The starting design is a 92-residue minibinder that rests its three helices against the C-terminal region of its target, a GNAT family acetyltransferase from Bacillales.

Target sequence: MKKVKLVAHKEEFCEEIFRLSSMPAIKDALGLPDGTLDDTIHFSRLVREEEKAGTRIARVILNEHNQLVGLTDLMFIDHAKRSCHIGTWIGQEYWGQGFNEASKVEILKIAFEDLGLSRVFAGARTVNIRSQKAQEKLPFISLHVEGEFPEEHQALENKEKQPCVLHVFRKEDFQAYLASIDIQEE

Starting binder: MEVELVLDDDLVDAAHRFLRTQKGVGAEQKGNVIKVSGTVKELRRLLRKSRRVYEVFAKDPEENKEYVEALESIIEQLEEFLEEVEEEEKKR

Predicted complex (target, then binder):
């Protein structure tokens, strides 16, 4: 599996976050307007405040060379339901290198092991085919759970203001995957 | 090679989710039957992984009841199938 390091947001990362998130492929996927570095700094401060409040875990994804390749977050953490939502984006120049799966594995350890959650919802706008295909490749994801979780599906569509698919990571499926990848191959 | 696993209706979805988490084999569900495909080596590896995952989940059997019962059924049926394969190879 690709090696990544998840680190907390710092202002020093904002220039590279802005550069990667401003590329058309990422901007369109996230539904972001044209913006400035100041917008990115404001966003970084906001997610740090939400993390202090306990509703978000916000992480910068670094590769083995300490280069920033993207962001991954747990959002809308709900301890009563033992659930949250996950959002991940990888800079276009880093696509196809395994960073999406590697970063999700690391942040799901935080969700299921550190926070004691049981479910993590993932979604994508129906027009975002690349994000959907990336999610479909994950062996520990349950696809198309809109009927099972209609409130969470509606909340996602309200947030995105577009039709979305809804998927879920279940703690037990993730644990089964991790337990099986610890076995050495000969 | 293919082995057909027959699961109780209340276990088959959990069994399929578990098998989907296991790289190196195919798993296709149709009703209460899951067709698992792979080489003999891949199916033996699946059995070892299933036993290890079972040991992890069996530490909390009340919380993990559905997964534990699904794994017990998968392990038993894989053992029977691979036993038959070994016996066929000995008939040479």
């Amino acid at each position: 599996m690709k090696k990544v390091k998840l680190v907390a947001h710092k202002e020093e990362f904002c220039e590279e976050i802005f550069r990667l998130s401003s590329m058309p492929a990422i901007k369109d996927a996230l539904g972001l307007p044209d913006g400035t570095l100041d917008d990115t700094i404001h966003f970084s401060r906001l997610v740090r405040e939400e993390e202090k409040a306990g509703t978000r875990i916000a992480r910068v994804i670094l590769n083995e060379h300490n280069q920033l390749v993207g962001l991954t977050d747990l959002m809308f953490i709900d301890h009563a339901k033992r659930s949250c939502h996950i959002g991940t984006w990888i800079g276009q120049e880093y696509w196809g290198q395994g960073f999406n799966e590697a970063s999700k594995v690391e942040i799901l350890k935080i969700a299921f092991e550190d926070l004691g959650l049981s479910r993590v919802f993932a979604g994508a706008r129906t027009v975002n085919i690349r994000s959907q295909k990336a999610q479909e490749k994950l062996p520990f994801i349950s696809l198309h759970v809109e009927g099972e979780f209609p409130e969470e599906h509606q909340a996602l569509e309200n947030k995105e203001k577009q039709p979305c698919v809804l998927h879920v990571f279940r703690k037990e499926d993730f644990q089964a995957y991790l337990a099986s990848i610890d076995i050495q191959e000969e | 090679m293919e082995v057909e696993l027959v699961l109780d209706d209340d276990l088959v979805d959990a069994a399929h989710r578990f098998l989907r988490t296991q790289k190196g084999v195919g798993a296709e569900q149709k009703g209460n039957v899951i067709k698992v495909s792979g080489t003999v080596k891949e199916l033996r590896r699946l059995l070892r992984k299933s036993r290890r995952v079972y040991e992890v989940f069996a530490k909390d059997p009340e919380e993990n009841k559905e997964y534990v019962e699904a794994l017990e059924s998968i392990i038993e049926q894989l053992e029977e199938f691979l036993e038959e394969v070994e016996e066929e190879e000995k008939k040479r």

All structures and effects described here are predicted, and none is measured. Residues belong to the binder unless assigned to the target.

From helix 1, Arg17 forms salt bridges with target Glu172 and Asp173, Arg20 hydrogen-bonds to the backbone of target Ile141, and Thr21 lies against target Asp173 and Tyr177. Phe18, Val53, Phe57 and Tyr67 surround target Ala176, while Lys49 and Arg52 reach target Ile183. This design is the initial baseline.

## Candidate 1

By the model's reckoning, changing Arg20 to Ala, Lys49 to Arg and Phe57 to Lys gives a far weaker binder. No reliable pose emerges. Losing Arg20's backbone hydrogen bond or Phe57's packing against target Glu172, Gln175 and Ala176 could be responsible, but the effects cannot be separated.

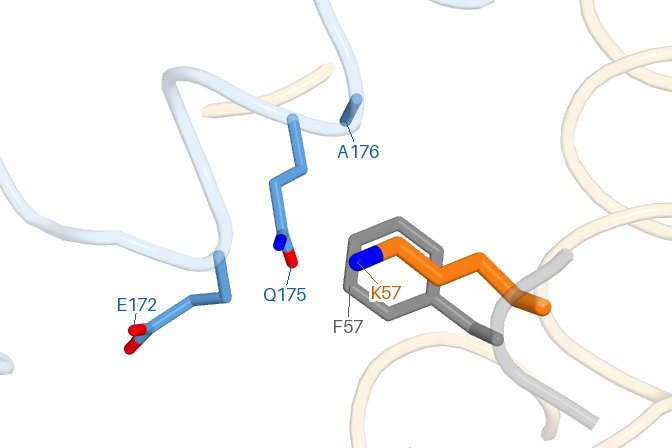
Phe57 to Lys beside target Glu172, Gln175 and Ala176, with the old side chain gray, the new orange and target residues blue. Each close-up shows one of several predicted models, with close polar atoms joined by dashes; the text goes by what most predictions agree on, which may be fewer bonds.

## Candidate 2

Substituting Arg17 to Val, Phe18 to Leu and Lys49 to Asp is predicted to weaken binding greatly. The binder's placement becomes uncertain. Valine cannot reproduce Arg17's salt bridges, and aspartate adds negative charge near an acidic target segment, so electrostatics may contribute.

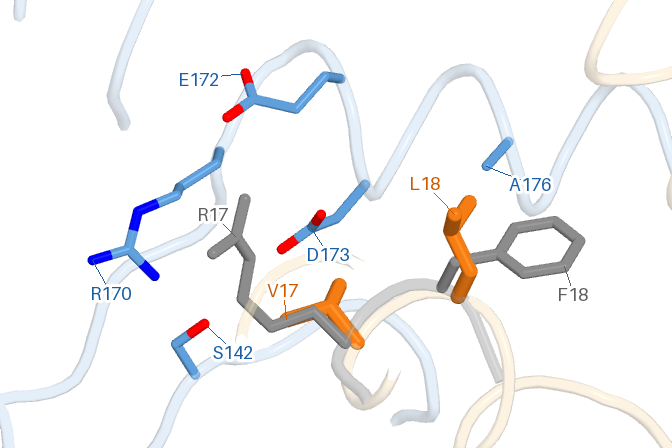
Arg17 to Val and Phe18 to Leu, overlaid on the earlier pose near target Glu172, Asp173 and Ala176.

## Candidate 3

Carrying Lys41 to Gln, the modelled complex appears about as stable as the baseline. Neither side chain at this helix 2 position consistently reaches the target, and the substitution is not retained.

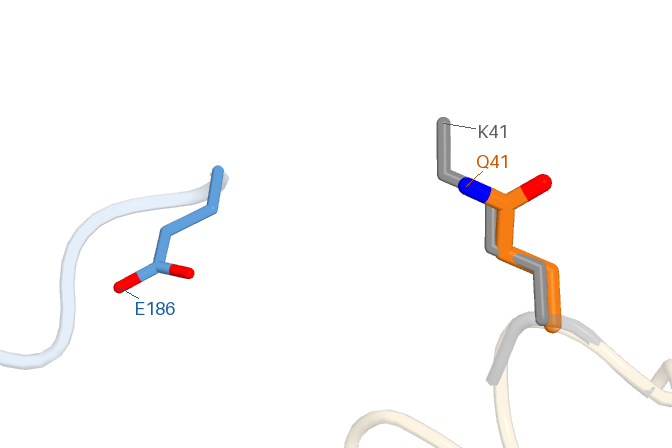
Lys41 to Gln, with target Glu186.

## Candidate 4

With Arg17 to Asn, Thr21 to Leu and Phe57 to Val, predicted binding strength shrinks sharply. The binder shifts: Leu21 still meets target Tyr177, but Asn17 and Val57 only graze the surface. Arg17's salt bridges and Arg20's hydrogen bond disappear, and new helix 2 contacts apparently fail to compensate.

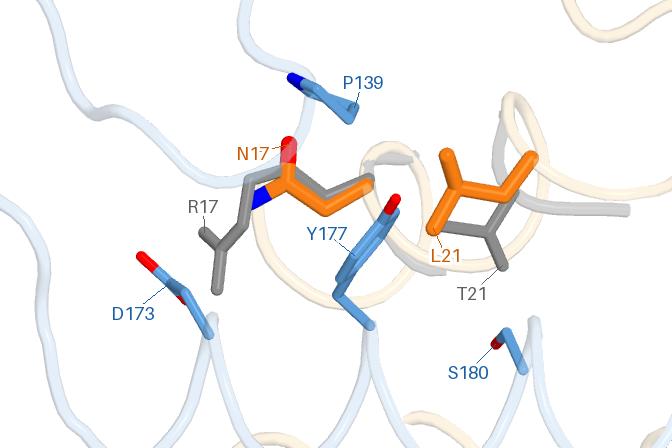
Thr21 to Leu and Arg17 to Asn near target Asp173 and Tyr177, with the old binder overlaid on the new pose.

## Candidate 5

If Tyr67 is changed to Ile, the binder is expected to bind far worse. From helix 3, tyrosine contacts target Glu172 and Ala176 and hydrogen-bonds to target Asp173. Isoleucine lacks the hydroxyl and its branched shape may fit poorly, though no dependable pose is available to show this.

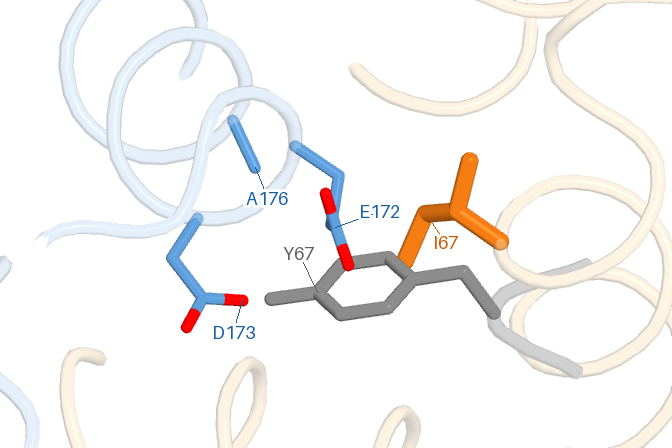
Tyr67 to Ile beside target Glu172, Asp173 and Ala176.

## Candidate 6

The model rates the Phe18 to Val variant a weaker binder than the baseline. Valine scarcely reaches target Ala176, Arg17 loses its bridge to target Glu172, and Tyr67 loses its hydrogen bond. The large ring may therefore also support neighbouring contacts.

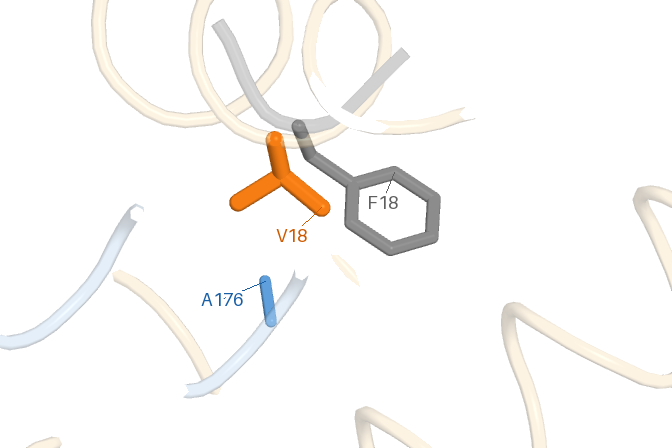
Phe18 to Val beside target Ala176.

## Candidate 7

Thr21 to Ser strengthens predicted binding. Shedding a methyl group, the residue leaves target Asp173 and Tyr177 for Pro139 in a target loop, while Val53 gains target Ala179. The smaller side chain perhaps seats helix 1 more comfortably, although Arg17's bridge to target Glu172 is lost. This candidate becomes the baseline.

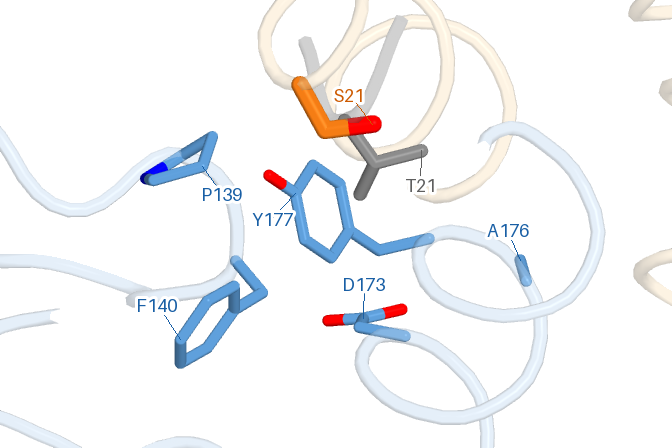
Thr21 to Ser among target Pro139, Asp173 and Tyr177.

## Candidate 8

With Lys23 to Leu, Lys49 to Ile and Phe57 to Met, the computed complex looks roughly as stable as the baseline. Methionine preserves phenylalanine's contacts, and loop position 23 has no lasting partner before or after. Ile49 adds packing against target Ser180 and Ile183 without evident net benefit, so the baseline stands.

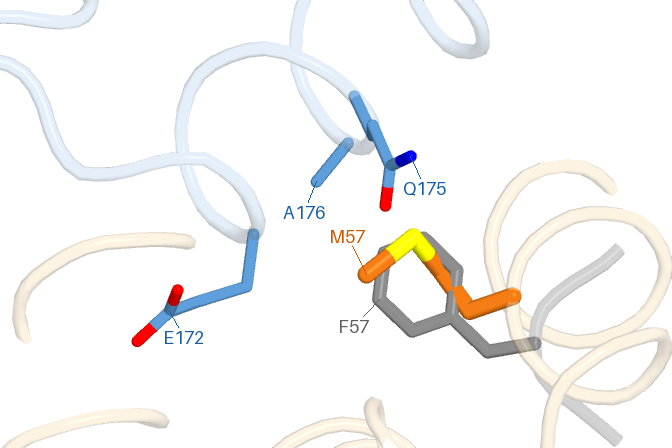
Phe57 to Met beside target Glu172, Gln175 and Ala176.

## Candidate 9

For the variant combining Lys30 to Ser, Arg45 to Leu and Lys49 to Arg, predicted binding strength grows. Whereas Lys49 merely brushes target Ser180, Arg49 lies against target Ser180 and Ile183 and hydrogen-bonds to their backbones, a role suited to arginine's several donors. Leu45 newly meets target Glu185, while position 30 stays outside the interface. The helix 2 contacts plausibly explain the gain, and all three substitutions are carried forward.

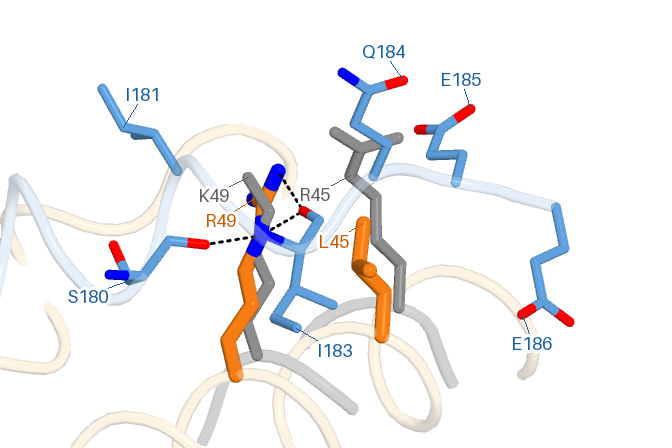
Lys49 to Arg and Arg45 to Leu near target Ser180, Ile183 and Glu185.

## Candidate 10

If Asp10 to Glu, Arg52 to Lys and Phe57 to Leu are introduced, binding is expected to worsen. Lys52 keeps target Ile183 but loses the salt bridge to target Asp182, and Leu57 retains only target Gln175. Either loss could outweigh the contacts gained elsewhere; position 10 has no steady partner.

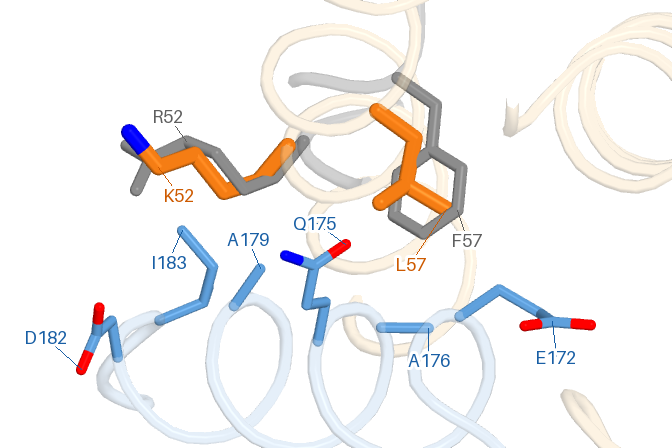
Phe57 to Leu and Arg52 to Lys near target Gln175, Asp182 and Ile183.

## Candidate 11

By the model's estimate, Phe57 to Leu, Leu71 to Tyr and Lys90 to Ala make a far weaker binder. Leu57 only skims the target, and Arg20 and Arg52 lose polar contacts. Position 90 remains unengaged, but bulky Tyr71, just reaching target Ala176, may disturb how the helices sit.

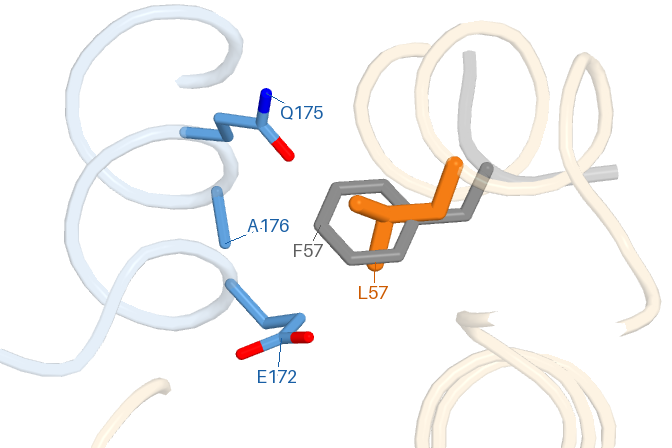
Phe57 to Leu beside target Glu172, Gln175 and Ala176.

## Candidate 12

Together, Val53 to Ala, Phe57 to Leu and Tyr67 to Ala are predicted to strengthen binding. Each smaller residue keeps part of its predecessor's target contacts: Ala53 with Ala176, Leu57 with Gln175 and Ala176, and Ala67 with Glu172. Phe18 gains target Ala176 and Ser180, and Arg52 exchanges its salt bridge for packing against target Ala179.

Trimming these neighbours jointly may let the helices settle closer, and Tyr67's hydrogen bond appears dispensable in this setting. All three enter the baseline.

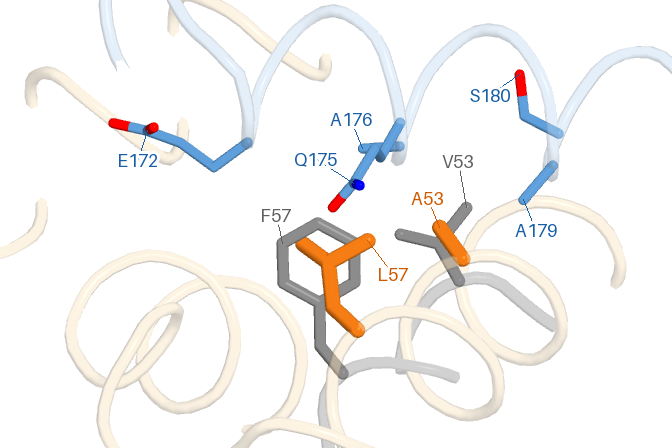
Phe57 to Leu and Val53 to Ala near target Gln175, Ala176 and Ala179.

## Candidate 13

Carrying Arg17 to Gln, the modelled complex appears less stable than the baseline. Glutamine still touches target Asp173 and hydrogen-bonds to the backbone of target Ile141, but forms no salt bridges. This isolated change suggests that positive charge helps here, despite nearby target Arg170.

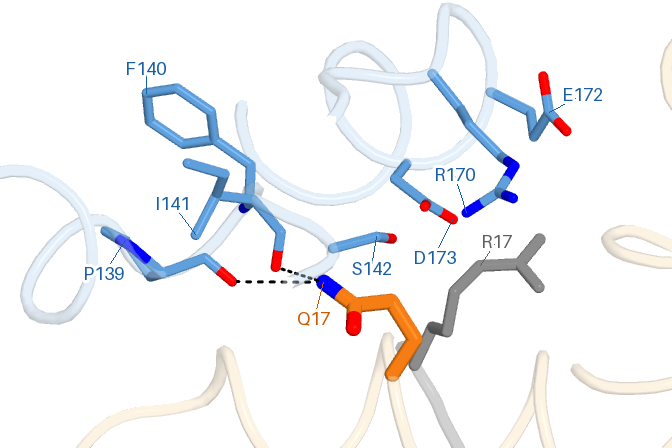
Arg17 to Gln among target Ile141, Arg170, Glu172 and Asp173.

## Candidate 14

With Arg17 to Gln, Arg20 to Val and Arg49 to His, computed binding strength falls steeply. No trustworthy arrangement is found. Since Gln17 alone costs less, the other changes probably add to the damage, perhaps because histidine cannot reproduce Arg49's backbone hydrogen bonds.

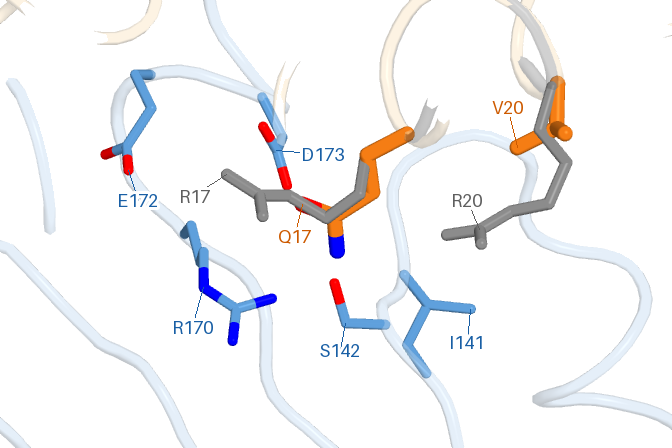
Arg17 to Gln and Arg20 to Val, overlaid on the earlier pose near target Ile141, Glu172 and Asp173.

## Candidate 15

If Arg17 to Tyr, Arg49 to Lys and Glu63 to Lys are made, the binder is predicted to bind far worse. Its position is unresolved. Tyrosine lacks Arg17's charge, and Lys63 may repel target Arg82, with which Glu63 forms a salt bridge from helix 3.

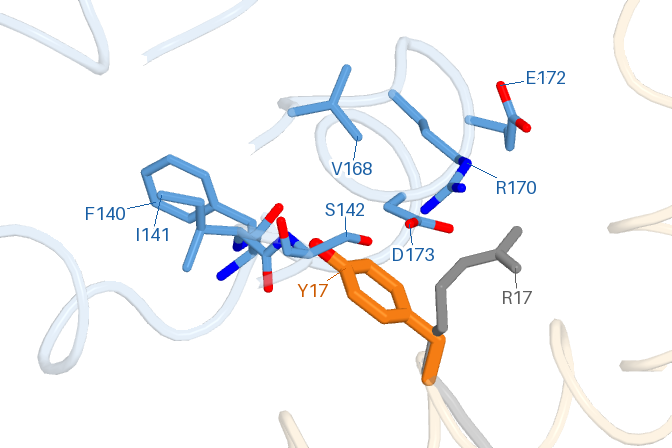
Arg17 to Tyr, overlaid on the earlier pose near target Arg170, Glu172 and Asp173.

## Candidate 16

The model judges the Leu45 to Tyr variant a weaker binder. Tyrosine adds a hydrogen bond to target Glu185, and Arg48 gains one to the backbone of target Gln184, but Arg49 loses its bond to target Ile183. These contacts alone do not clearly explain the decline.

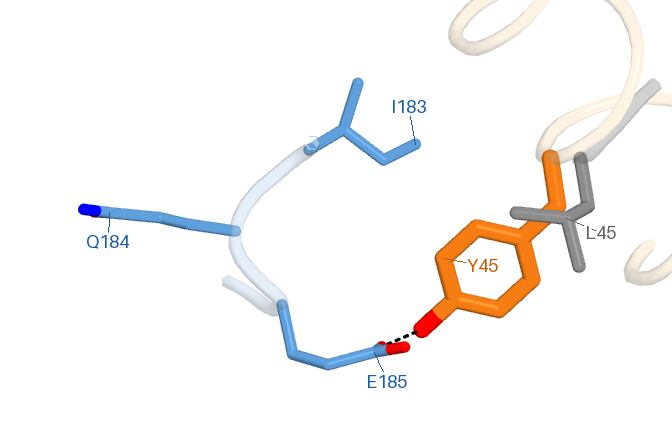
Leu45 to Tyr beside target Ile183, Gln184 and Glu185.

## Candidate 17

Phe18 to His, Leu45 to Met and Glu63 to Lys greatly weaken predicted binding. The binder cannot be placed with confidence. A more polar ring against target Ala176 and a reversed charge facing target Arg82 are plausible causes; methionine's share is unknown.

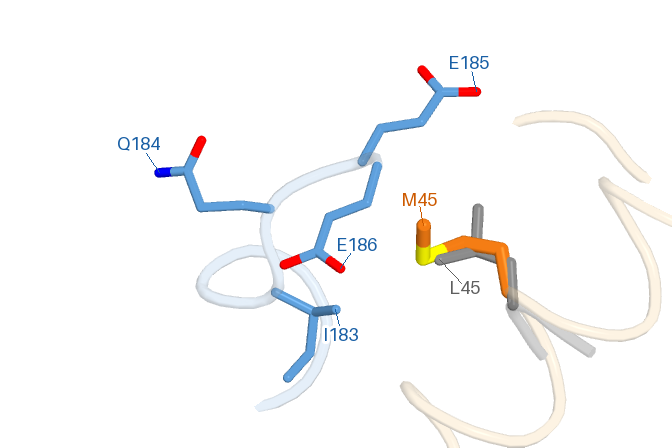
Leu45 to Met near target Ile183 and Glu185.

## Candidate 18

Bearing Arg17 to Glu, Arg48 to Thr and Arg49 to Lys, the computed complex appears far less stable than the baseline. Its geometry is uncertain, but Glu17 would face the like charges of target Glu172 and Asp173, and the other substitutions remove arginines that rest against target Ile183.

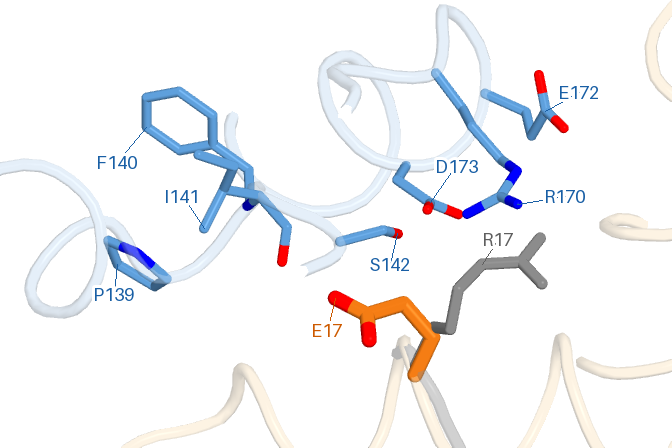
Arg17 to Glu, overlaid on the earlier pose near target Arg170, Glu172 and Asp173.

## The resulting design

Candidate 12 is the best overall, with a confidently modelled interface and far stronger predicted binding than the start. It accumulates Ser21, Ser30, Leu45, Arg49, Ala53, Leu57 and Ala67.

Final binder: MEVELVLDDDLVDAAHRFLRSQKGVGAEQSGNVIKVSGTVKELRLLLRRSRRAYEVLAKDPEENKEAVEALESIIEQLEEFLEEVEEEEKKR

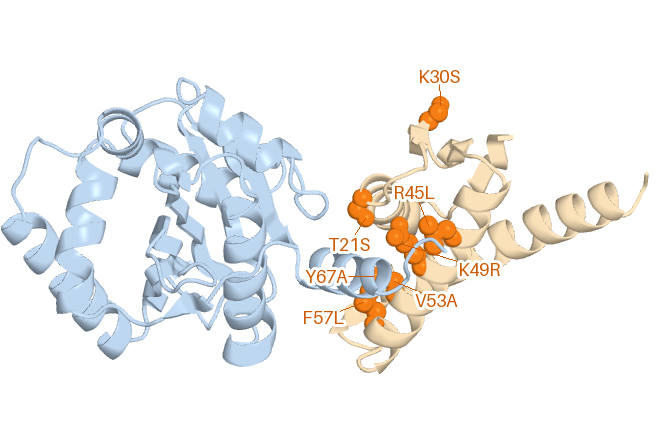
The final complex, with the target pale blue, the binder pale orange and side chains that differ from the start as orange spheres.

The predictions favor a compact nonpolar centre flanked by polar anchors. Around target Ala176, they favor the large ring of Phe18 with the smaller Ala53, Leu57 and Ala67, a trio supported only as a set, and a small serine at position 21 beside target Pro139. On the flanks, Arg17 pairs with target Glu172 and Asp173, Glu63 pairs with target Arg82, and Arg49 holds the target's C-terminal backbone, with Leu45 packing nearby.

They argue against removing the charge at position 17, reducing Phe18 to valine, enlarging Leu45 to tyrosine or placing isoleucine alone at position 67. Replacing Arg49 or reversing the charge of Glu63 also looks unfavorable, although that evidence comes only from combined substitutions.